Nanobody variants against a Methanosphaera pseudomurein-binding protein

The target was a pseudomurein-binding protein from Methanosphaera: MKIKKEVKKELTKEEYSDFIKKVISINEKQKSMPSYVMIDDVKIYKNEYIEAIENVNKFILENGRHPETITIYVKRRRK

The starting nanobody, numbered sequentially along its chain, was: EVQLLESGGGLVQPGGSLRLSCAASGFSFIVFVMSWVRQAPGKGPEWVSGITGRGSATYYADSVKGRFTISRDNSKNTLYLQMNSLRAEDTAVYYCARHTYGLDGFKIDYRGQGTLVTVSS

Here is the predicted structure of the unmutated complex.
């Protein structure tokens, strides 16, 4: 059974740049990746923000510039 | 602080293989795009290959496609470059490079000291 992808949040360049810096800062302070980060009172879990960062990475490598917006998807698995 | 240490260079015959390693420390490795950049004697730097933070996508310069494979092991904070079917024109110092997340573009902000690869018959 396929994992269904649903939109959790859409972020502008400023918003996702800030959240990536937050992830980096927390990881550097506590020496581990945070289990979640908050964006506008929405919890973004580790597997969700790692995938979002990965999508930013792909865009940058493909285009040589930052994406103007990104989408974070729900990543809860169904049994 | 941020450290990138390349290893695995050496002298190899044309058609041979080498595997380069880059040990990373002092930063959140999995978050960053990493690349290999090479510089042949008397030439400018040439981007060779790039890989996303989780490693789900890899990219190559046309000159190395099908011969080189970039990979990473995030549990060991290590970046790799497997080089096969080596040619004389692959002779260069190879640098491990980290890309920035600055709002003003796609840039390399750190690279290591490099490891020399010499391909000679």
């Amino acid at each position: 059974m396929k994992i269904k992808k649903e939109v959790k949040k859409e972020l502008t360049k400023e918003e996702y740049s800030d959240f990536i810096k937050k992830v980096i800062s927390i990881n550097e302070k506590q020496k581990s990746m945070p289990s979640y980060v908050m964006i506008d009172d929405v919890k973004i879990y580790k597997n969700e923000y790692i995938e979002a960062i990965e999508n930013v990475n792909k865009f940058i490598l493909e285009n040589g510039r930052h994406p103007e917006t990104i989408t974070i998807y729900v990543k809860r698995r169904r049994k | 602080e941020v450290q990138l240490l390349e290893s695995g260079g050496g002298l190899v015959q044309p058609g041979g293989s080498l595997r380069l390693s880059c040990a990373a420390s002092g930063f959140s490795f999995i978050v960053f795009v990493m690349s290999w950049v090479r510089q042949a004697p008397g030439k400018g730097p040439e981007w060779v290959s790039g890989i996303t933070g989780r490693g789900s996508a890899t990219y190559y310069a046309d000159s190395v496609k099908g011969r080189f494979t970039i990979s990473r092991d995030n549990s060991k904070n290590t970046l790799y470059l497997q080089m096969n079917s080596l040619r004389a024109e692959d002779t260069a110092v190879y640098y491990c490079a980290r890309h920035t997340y600055g709002l003003d573009g796609f840039k390399i902000d750190y690279r290591g000291q490099g490891t020399l690869v010499t391909v000679s018959s």

All structures, and all judgments of whether binding rose, fell or held, were computed rather than measured.

The first variant was G50V+T52Y+A57W, in CDR2. Binder T52 had hydrogen-bonded to target E54 and lain against N57 and K58, while binder G50 had grazed target L61 and binder A57 had touched target K58. The mutations were predicted to weaken binding greatly. No reliable complex emerged, possibly because the larger side chains crowded the target helix.

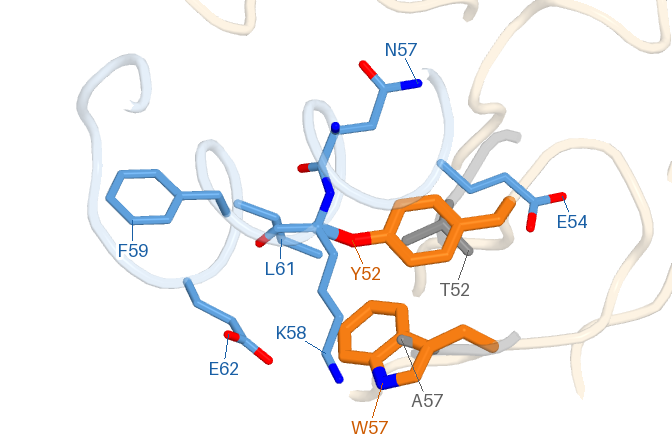
T52Y and A57W near target E54, N57 and K58, with old side chains gray, new ones orange and target residues blue. Dashes in these pictures mark polar contacts in a single prediction; the description keeps to bonds found in a majority of the models.

I30R+V31L altered CDR1, where I30 had brushed target M33 and V31 had contacted target I24. When the pair was introduced, predicted binding improved, making this the running best. Both new residues met target M33, and L31 kept I24. The longer leucine may have bridged these nonpolar side chains, although neither mutation was tested alone.

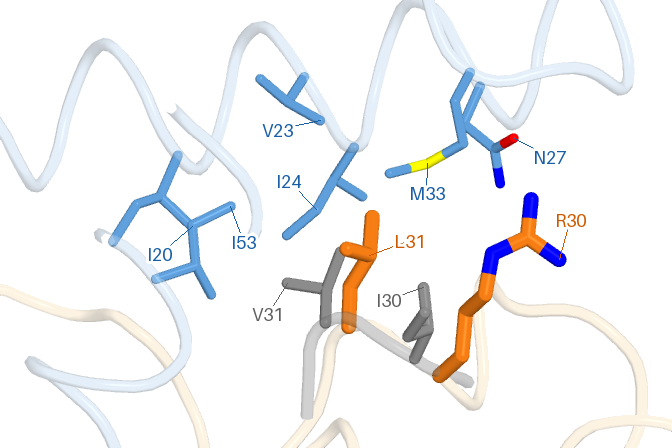
V31L and I30R beside target I24, N27 and M33.

In S28A+R30I+R54L, binder S28 had hydrogen-bonded to target N27 and E28, R30 had touched target M33, and R54 target I50 and E54. Modelled recognition of the target improved, and the variant became the running best. A28 rested against target N27 and M33, while I30 and L54 kept their predecessors' contacts. Nonpolar side chains plausibly suited the M33 and I50 surface, and R30 was evidently dispensable.

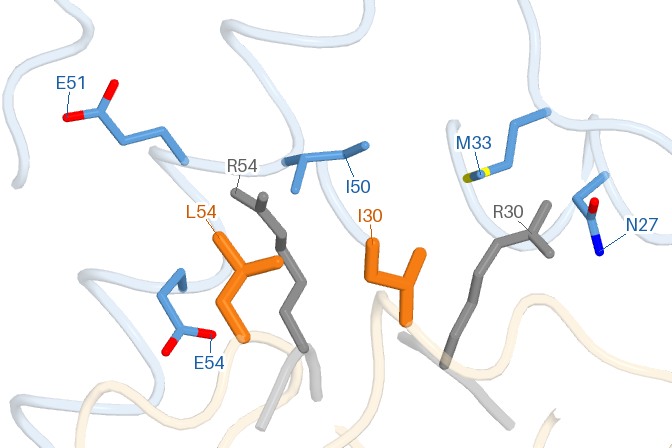
R54L and R30I with target M33, I50 and E54.

L31V+G53A+T58F changed binder L31, which touched target M33 and I50, G53, whose backbone bonded to target E54, and T58, which skimmed target L61. The variant was predicted to be strongly affinity-lowering. V31 contacted target I24 instead of I50, A53 kept the backbone bond, and F58 found no stable partner. Shorter reach at position 31 or crowding at 53 could have been responsible.

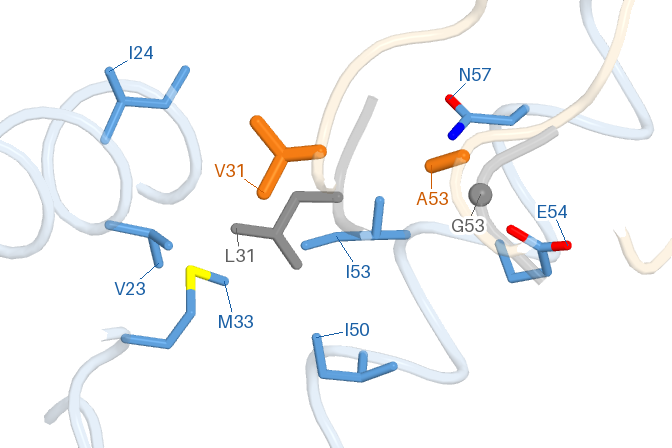
L31V and G53A among target I24, M33, I50 and E54.

Next came I51L+Y101R+L103I. Binder Y101 had contacted target I20, I24 and I53 and hydrogen-bonded to N57; L103 had touched target K13 and S17, and I51 had scarcely reached target L61. The modelled interaction roughly matched that of the running best, which was retained. R101 kept target I20 and bonded to Y16, and I103 added target H66, perhaps offsetting the tyrosine's lost contacts.

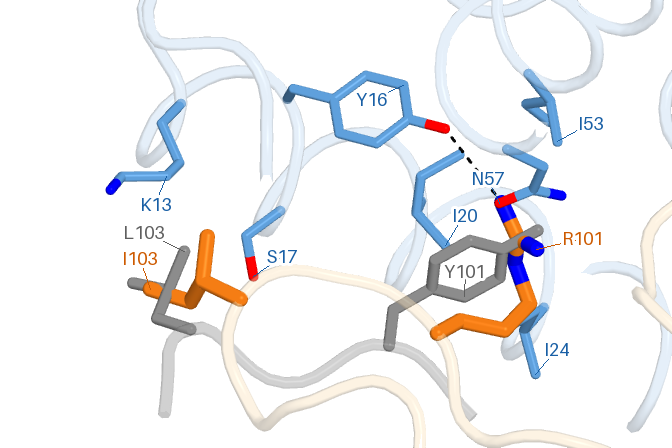
Y101R and L103I near target K13, Y16, S17 and I20.

T52S+G53W+L54R replaced binder residues that all hydrogen-bonded to target E54, with T52 also touching target N57, K58 and L61. The combination sharply weakened predicted binding. W53 reached target M33, I50, I53 and N57, but binder A28 and I30 lost M33, and S52 lost target K58 and L61. The tryptophan may have gained its contacts by displacing CDR1.

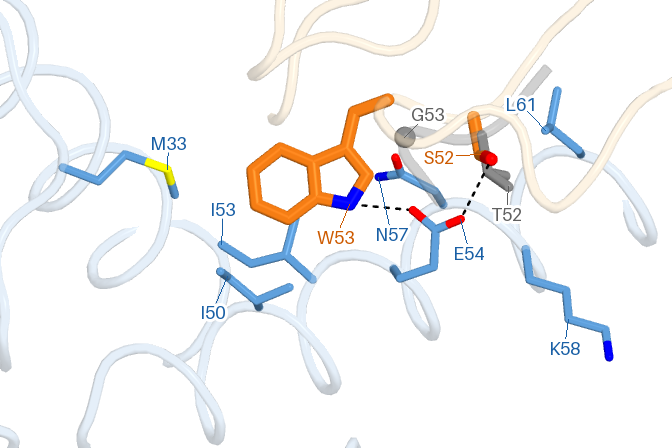
G53W and T52S with target M33, I50, E54 and N57.

T52R+G53Y+S56Y likewise altered hydrogen-bond partners of target E54, including binder S56, which used both backbone and side chain. When these mutations entered the running best, computed binding declined steeply. The binder could not be placed with confidence; the compact CDR2 turn probably had little room for such bulk.

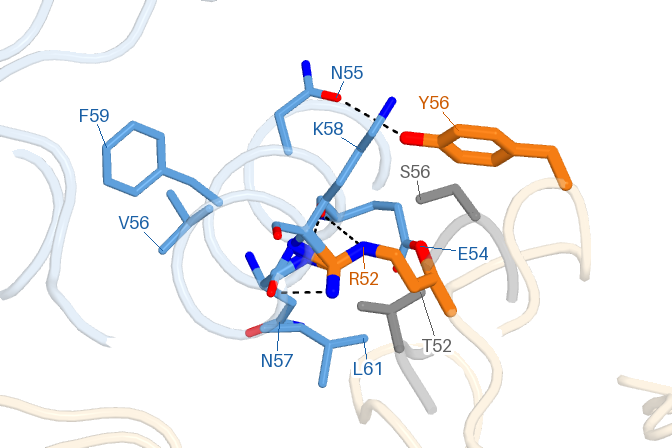
T52R and S56Y beside target E54, N57 and K58.

In L31I+T52K+G105S, binder L31 had lain against target M33 and I50, T52 had bonded to target E54, and G105 had grazed target H66. Predicted recognition was far poorer than in the running best, with no dependable pose. Although lysine could in principle pair with E54, it may have been too long for this site or repelled by target K58.

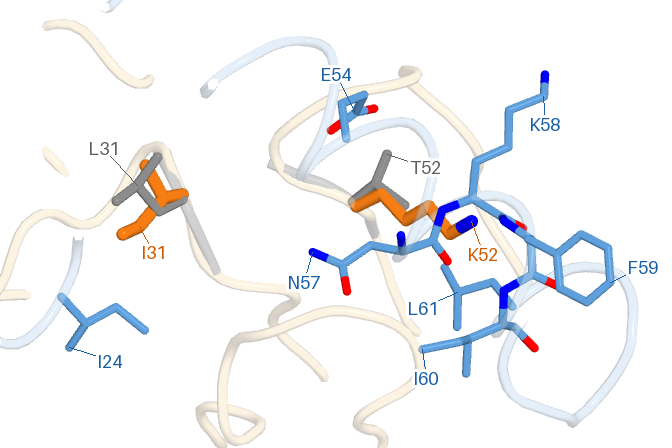
L31I and T52K, laid onto the earlier design's pose, near target I24, E54 and K58.

T52S+L54S trimmed binder side chains that covered target N57, K58 and L61 (T52) and target I50 and E54 (L54). The variant was classed as affinity-lowering in the predictions. Both serines hydrogen-bonded to E54, but the other contacts disappeared and binder S56 lost its backbone bond to E54. Added polar bonding apparently did not compensate for lost packing.

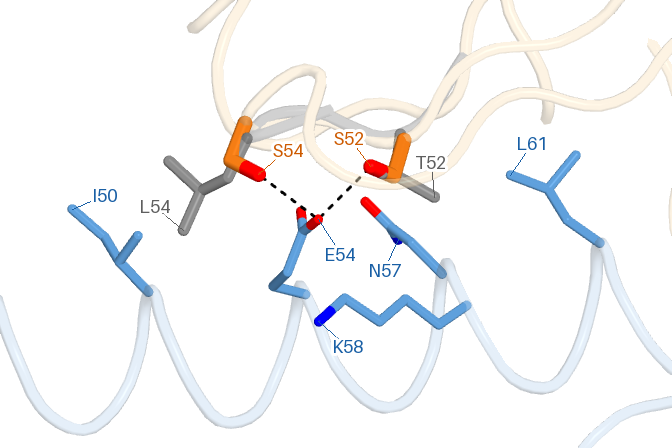
T52S and L54S with target I50, E54, N57 and L61.

F32L+I51Y+L54Y affected binder residues that had, respectively, touched target I24, brushed L61, and contacted I50 and E54. Carrying these mutations, the binder formed a much weaker modelled interaction than the running best. The new residues kept the same partners, and only binder A28's contact with target M33 was lost, so the contacts did not explain so large a decline.

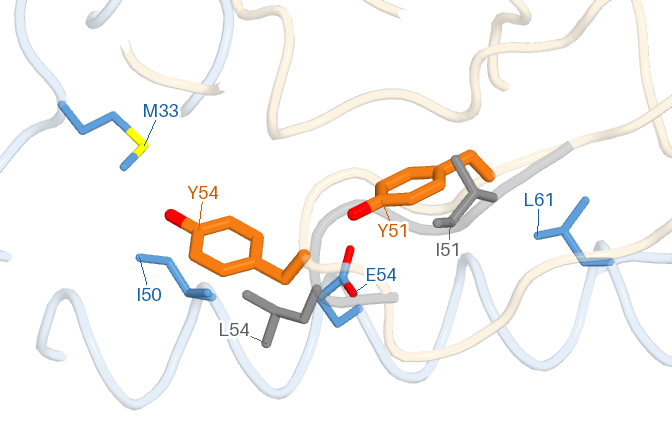
L54Y and I51Y near target I50, E54 and L61.

Before F27N+L31M+T52Y, binder F27 had only skimmed target N27, L31 had met target M33 and I50, and T52 had bonded to target E54. The set was predicted to weaken binding severely. No trustworthy pose was obtained, as with every large replacement of T52, which suggested crowding there without isolating it.

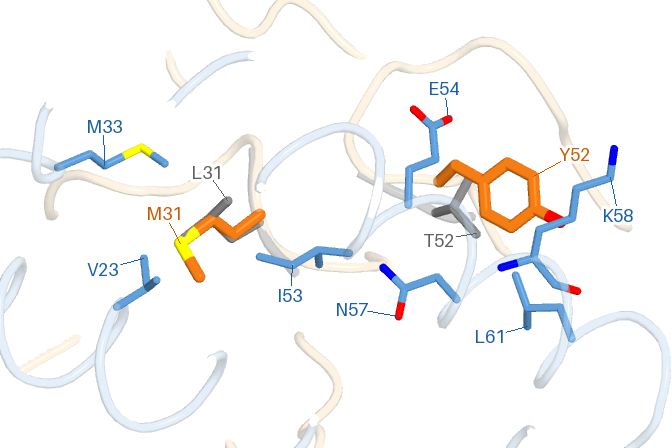
L31M and T52Y among target M33, E54, N57 and K58.

F106L changed a single CDR3 residue that had rested on target I60 and L61. With this mutation, predicted binding improved, and the variant became the running best. L106 kept only I60, binder G105 gained a backbone hydrogen bond to target H66, and binder L103 drew away from target K13 and S17. The smaller side chain may have let the loop settle toward H66.

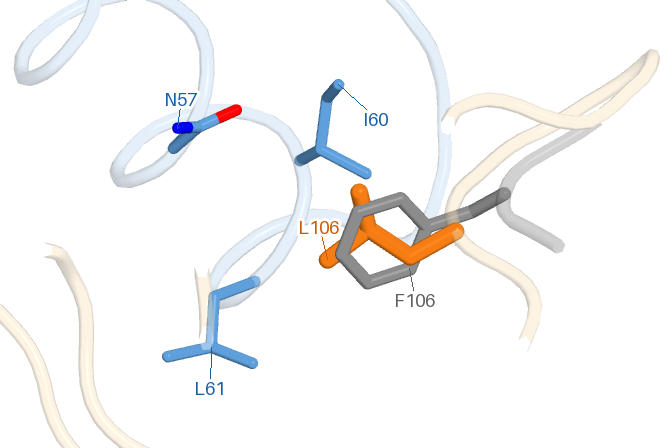
F106L beside target N57, I60 and L61.

In F32Y+L54H, binder F32 had contacted target I24, and L54 target I50 and E54. Computed recognition was much poorer than in the running best. Y32 hardly reached I24, and although H54 kept its partners, binder I30 and L31 lost target I50. Both mutations added polar groups, which may have suited this nonpolar surface poorly.

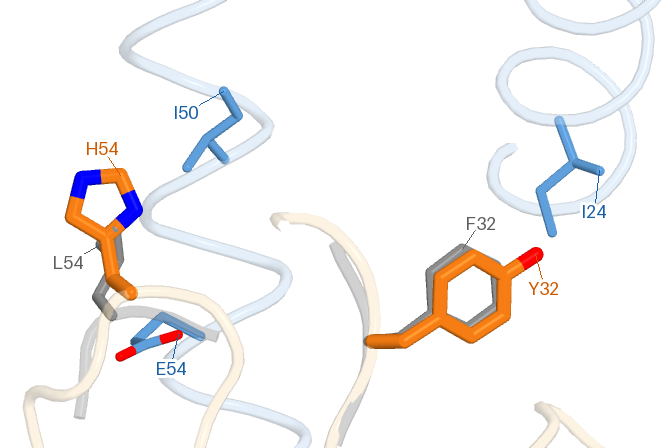
L54H and F32Y with target I24, I50 and E54.

L103R replaced a binder residue by then in only marginal contact with target K13 and H66. The variant was predicted to be roughly affinity-preserving and was not carried forward. R103 merely brushed H66, consistent with a peripheral position able to accommodate a charge.

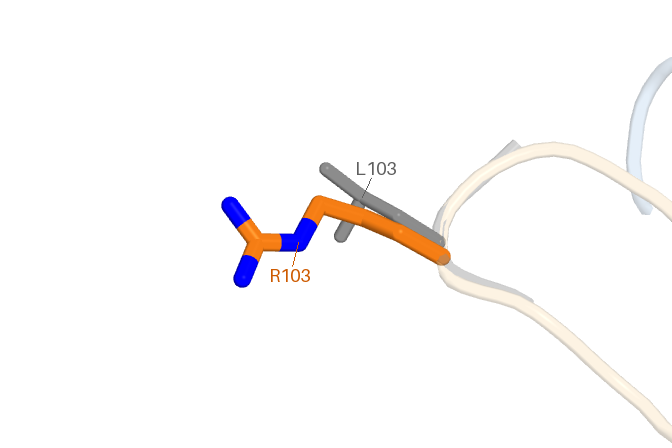
L103R, with no target residue close enough to be drawn.

I30A+V33A+I51V shortened binder I30, which touched target M33 and I50, V33, which touched target N57, and I51, which grazed target L61. The resulting interaction was modelled as weaker than that of the running best. The pose shifted, A30 made no stable contact, and A33 added target L61. Binder A28 lost target M33 and binder L31 lost target I50, suggesting that the trimming loosened CDR1 packing.

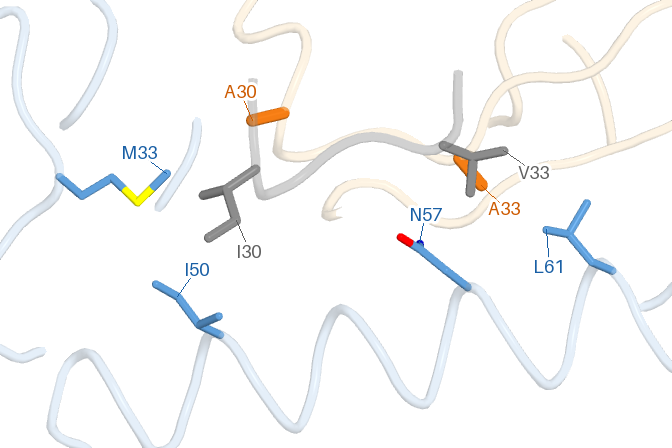
V33A and I30A near target M33, I50, N57 and L61.

In T52S+L54S+A57S, binder T52 had covered target N57, K58 and L61, L54 had met target I50 and E54, and A57 target K58 and E62. The mutations weakened predicted binding. S57 hydrogen-bonded to target E62, but S52 and S54 again engaged only target E54. As with T52S+L54S, lost packing seemed to outweigh new hydrogen bonds.

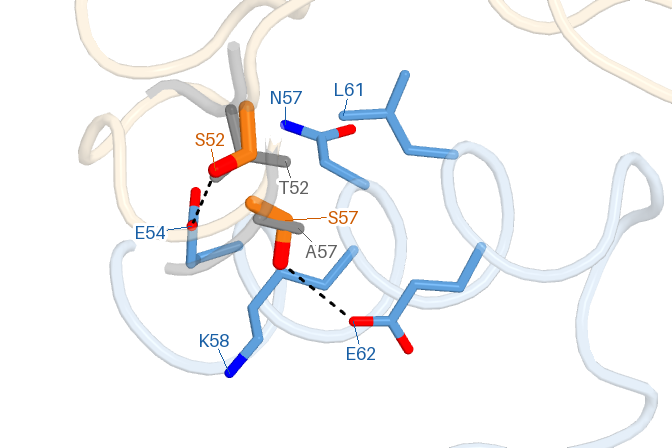
T52S and A57S with target E54, K58, L61 and E62.

The best design overall carried S28A+V31L+R54L+F106L and was predicted to bind far better than the start, with a confidently modelled interface. Its sequence was: EVQLLESGGGLVQPGGSLRLSCAASGFAFILFVMSWVRQAPGKGPEWVSGITGLGSATYYADSVKGRFTISRDNSKNTLYLQMNSLRAEDTAVYYCARHTYGLDGLKIDYRGQGTLVTVSS

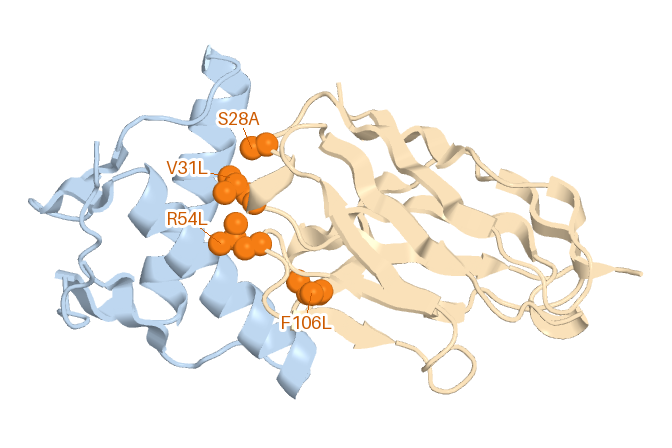
The final complex, with the target pale blue, the binder pale orange and side chains that differ from the start as orange spheres.

The predictions favored a binder with nonpolar side chains over target I24, M33 and I50, supplied by A28, I30, L31, F32 and L54. They also favored a compact CDR2 turn, with binder T52 and S56 and the backbone of residues 53 to 56 hydrogen-bonding to target E54. In CDR3, Y101 spanned target I20, N57, I60 and H66, the backbones of G102 and G105 bonded to target H66, and leucine was preferred to phenylalanine at binder position 106, against target I60. Binder position 103 tolerated arginine.

The changes to avoid, inferred from variants with several mutations each, were replacing binder T52 with a bulky residue or serine, adding a side chain at G53, and shortening or adding polarity to the residues covering the target's nonpolar patch.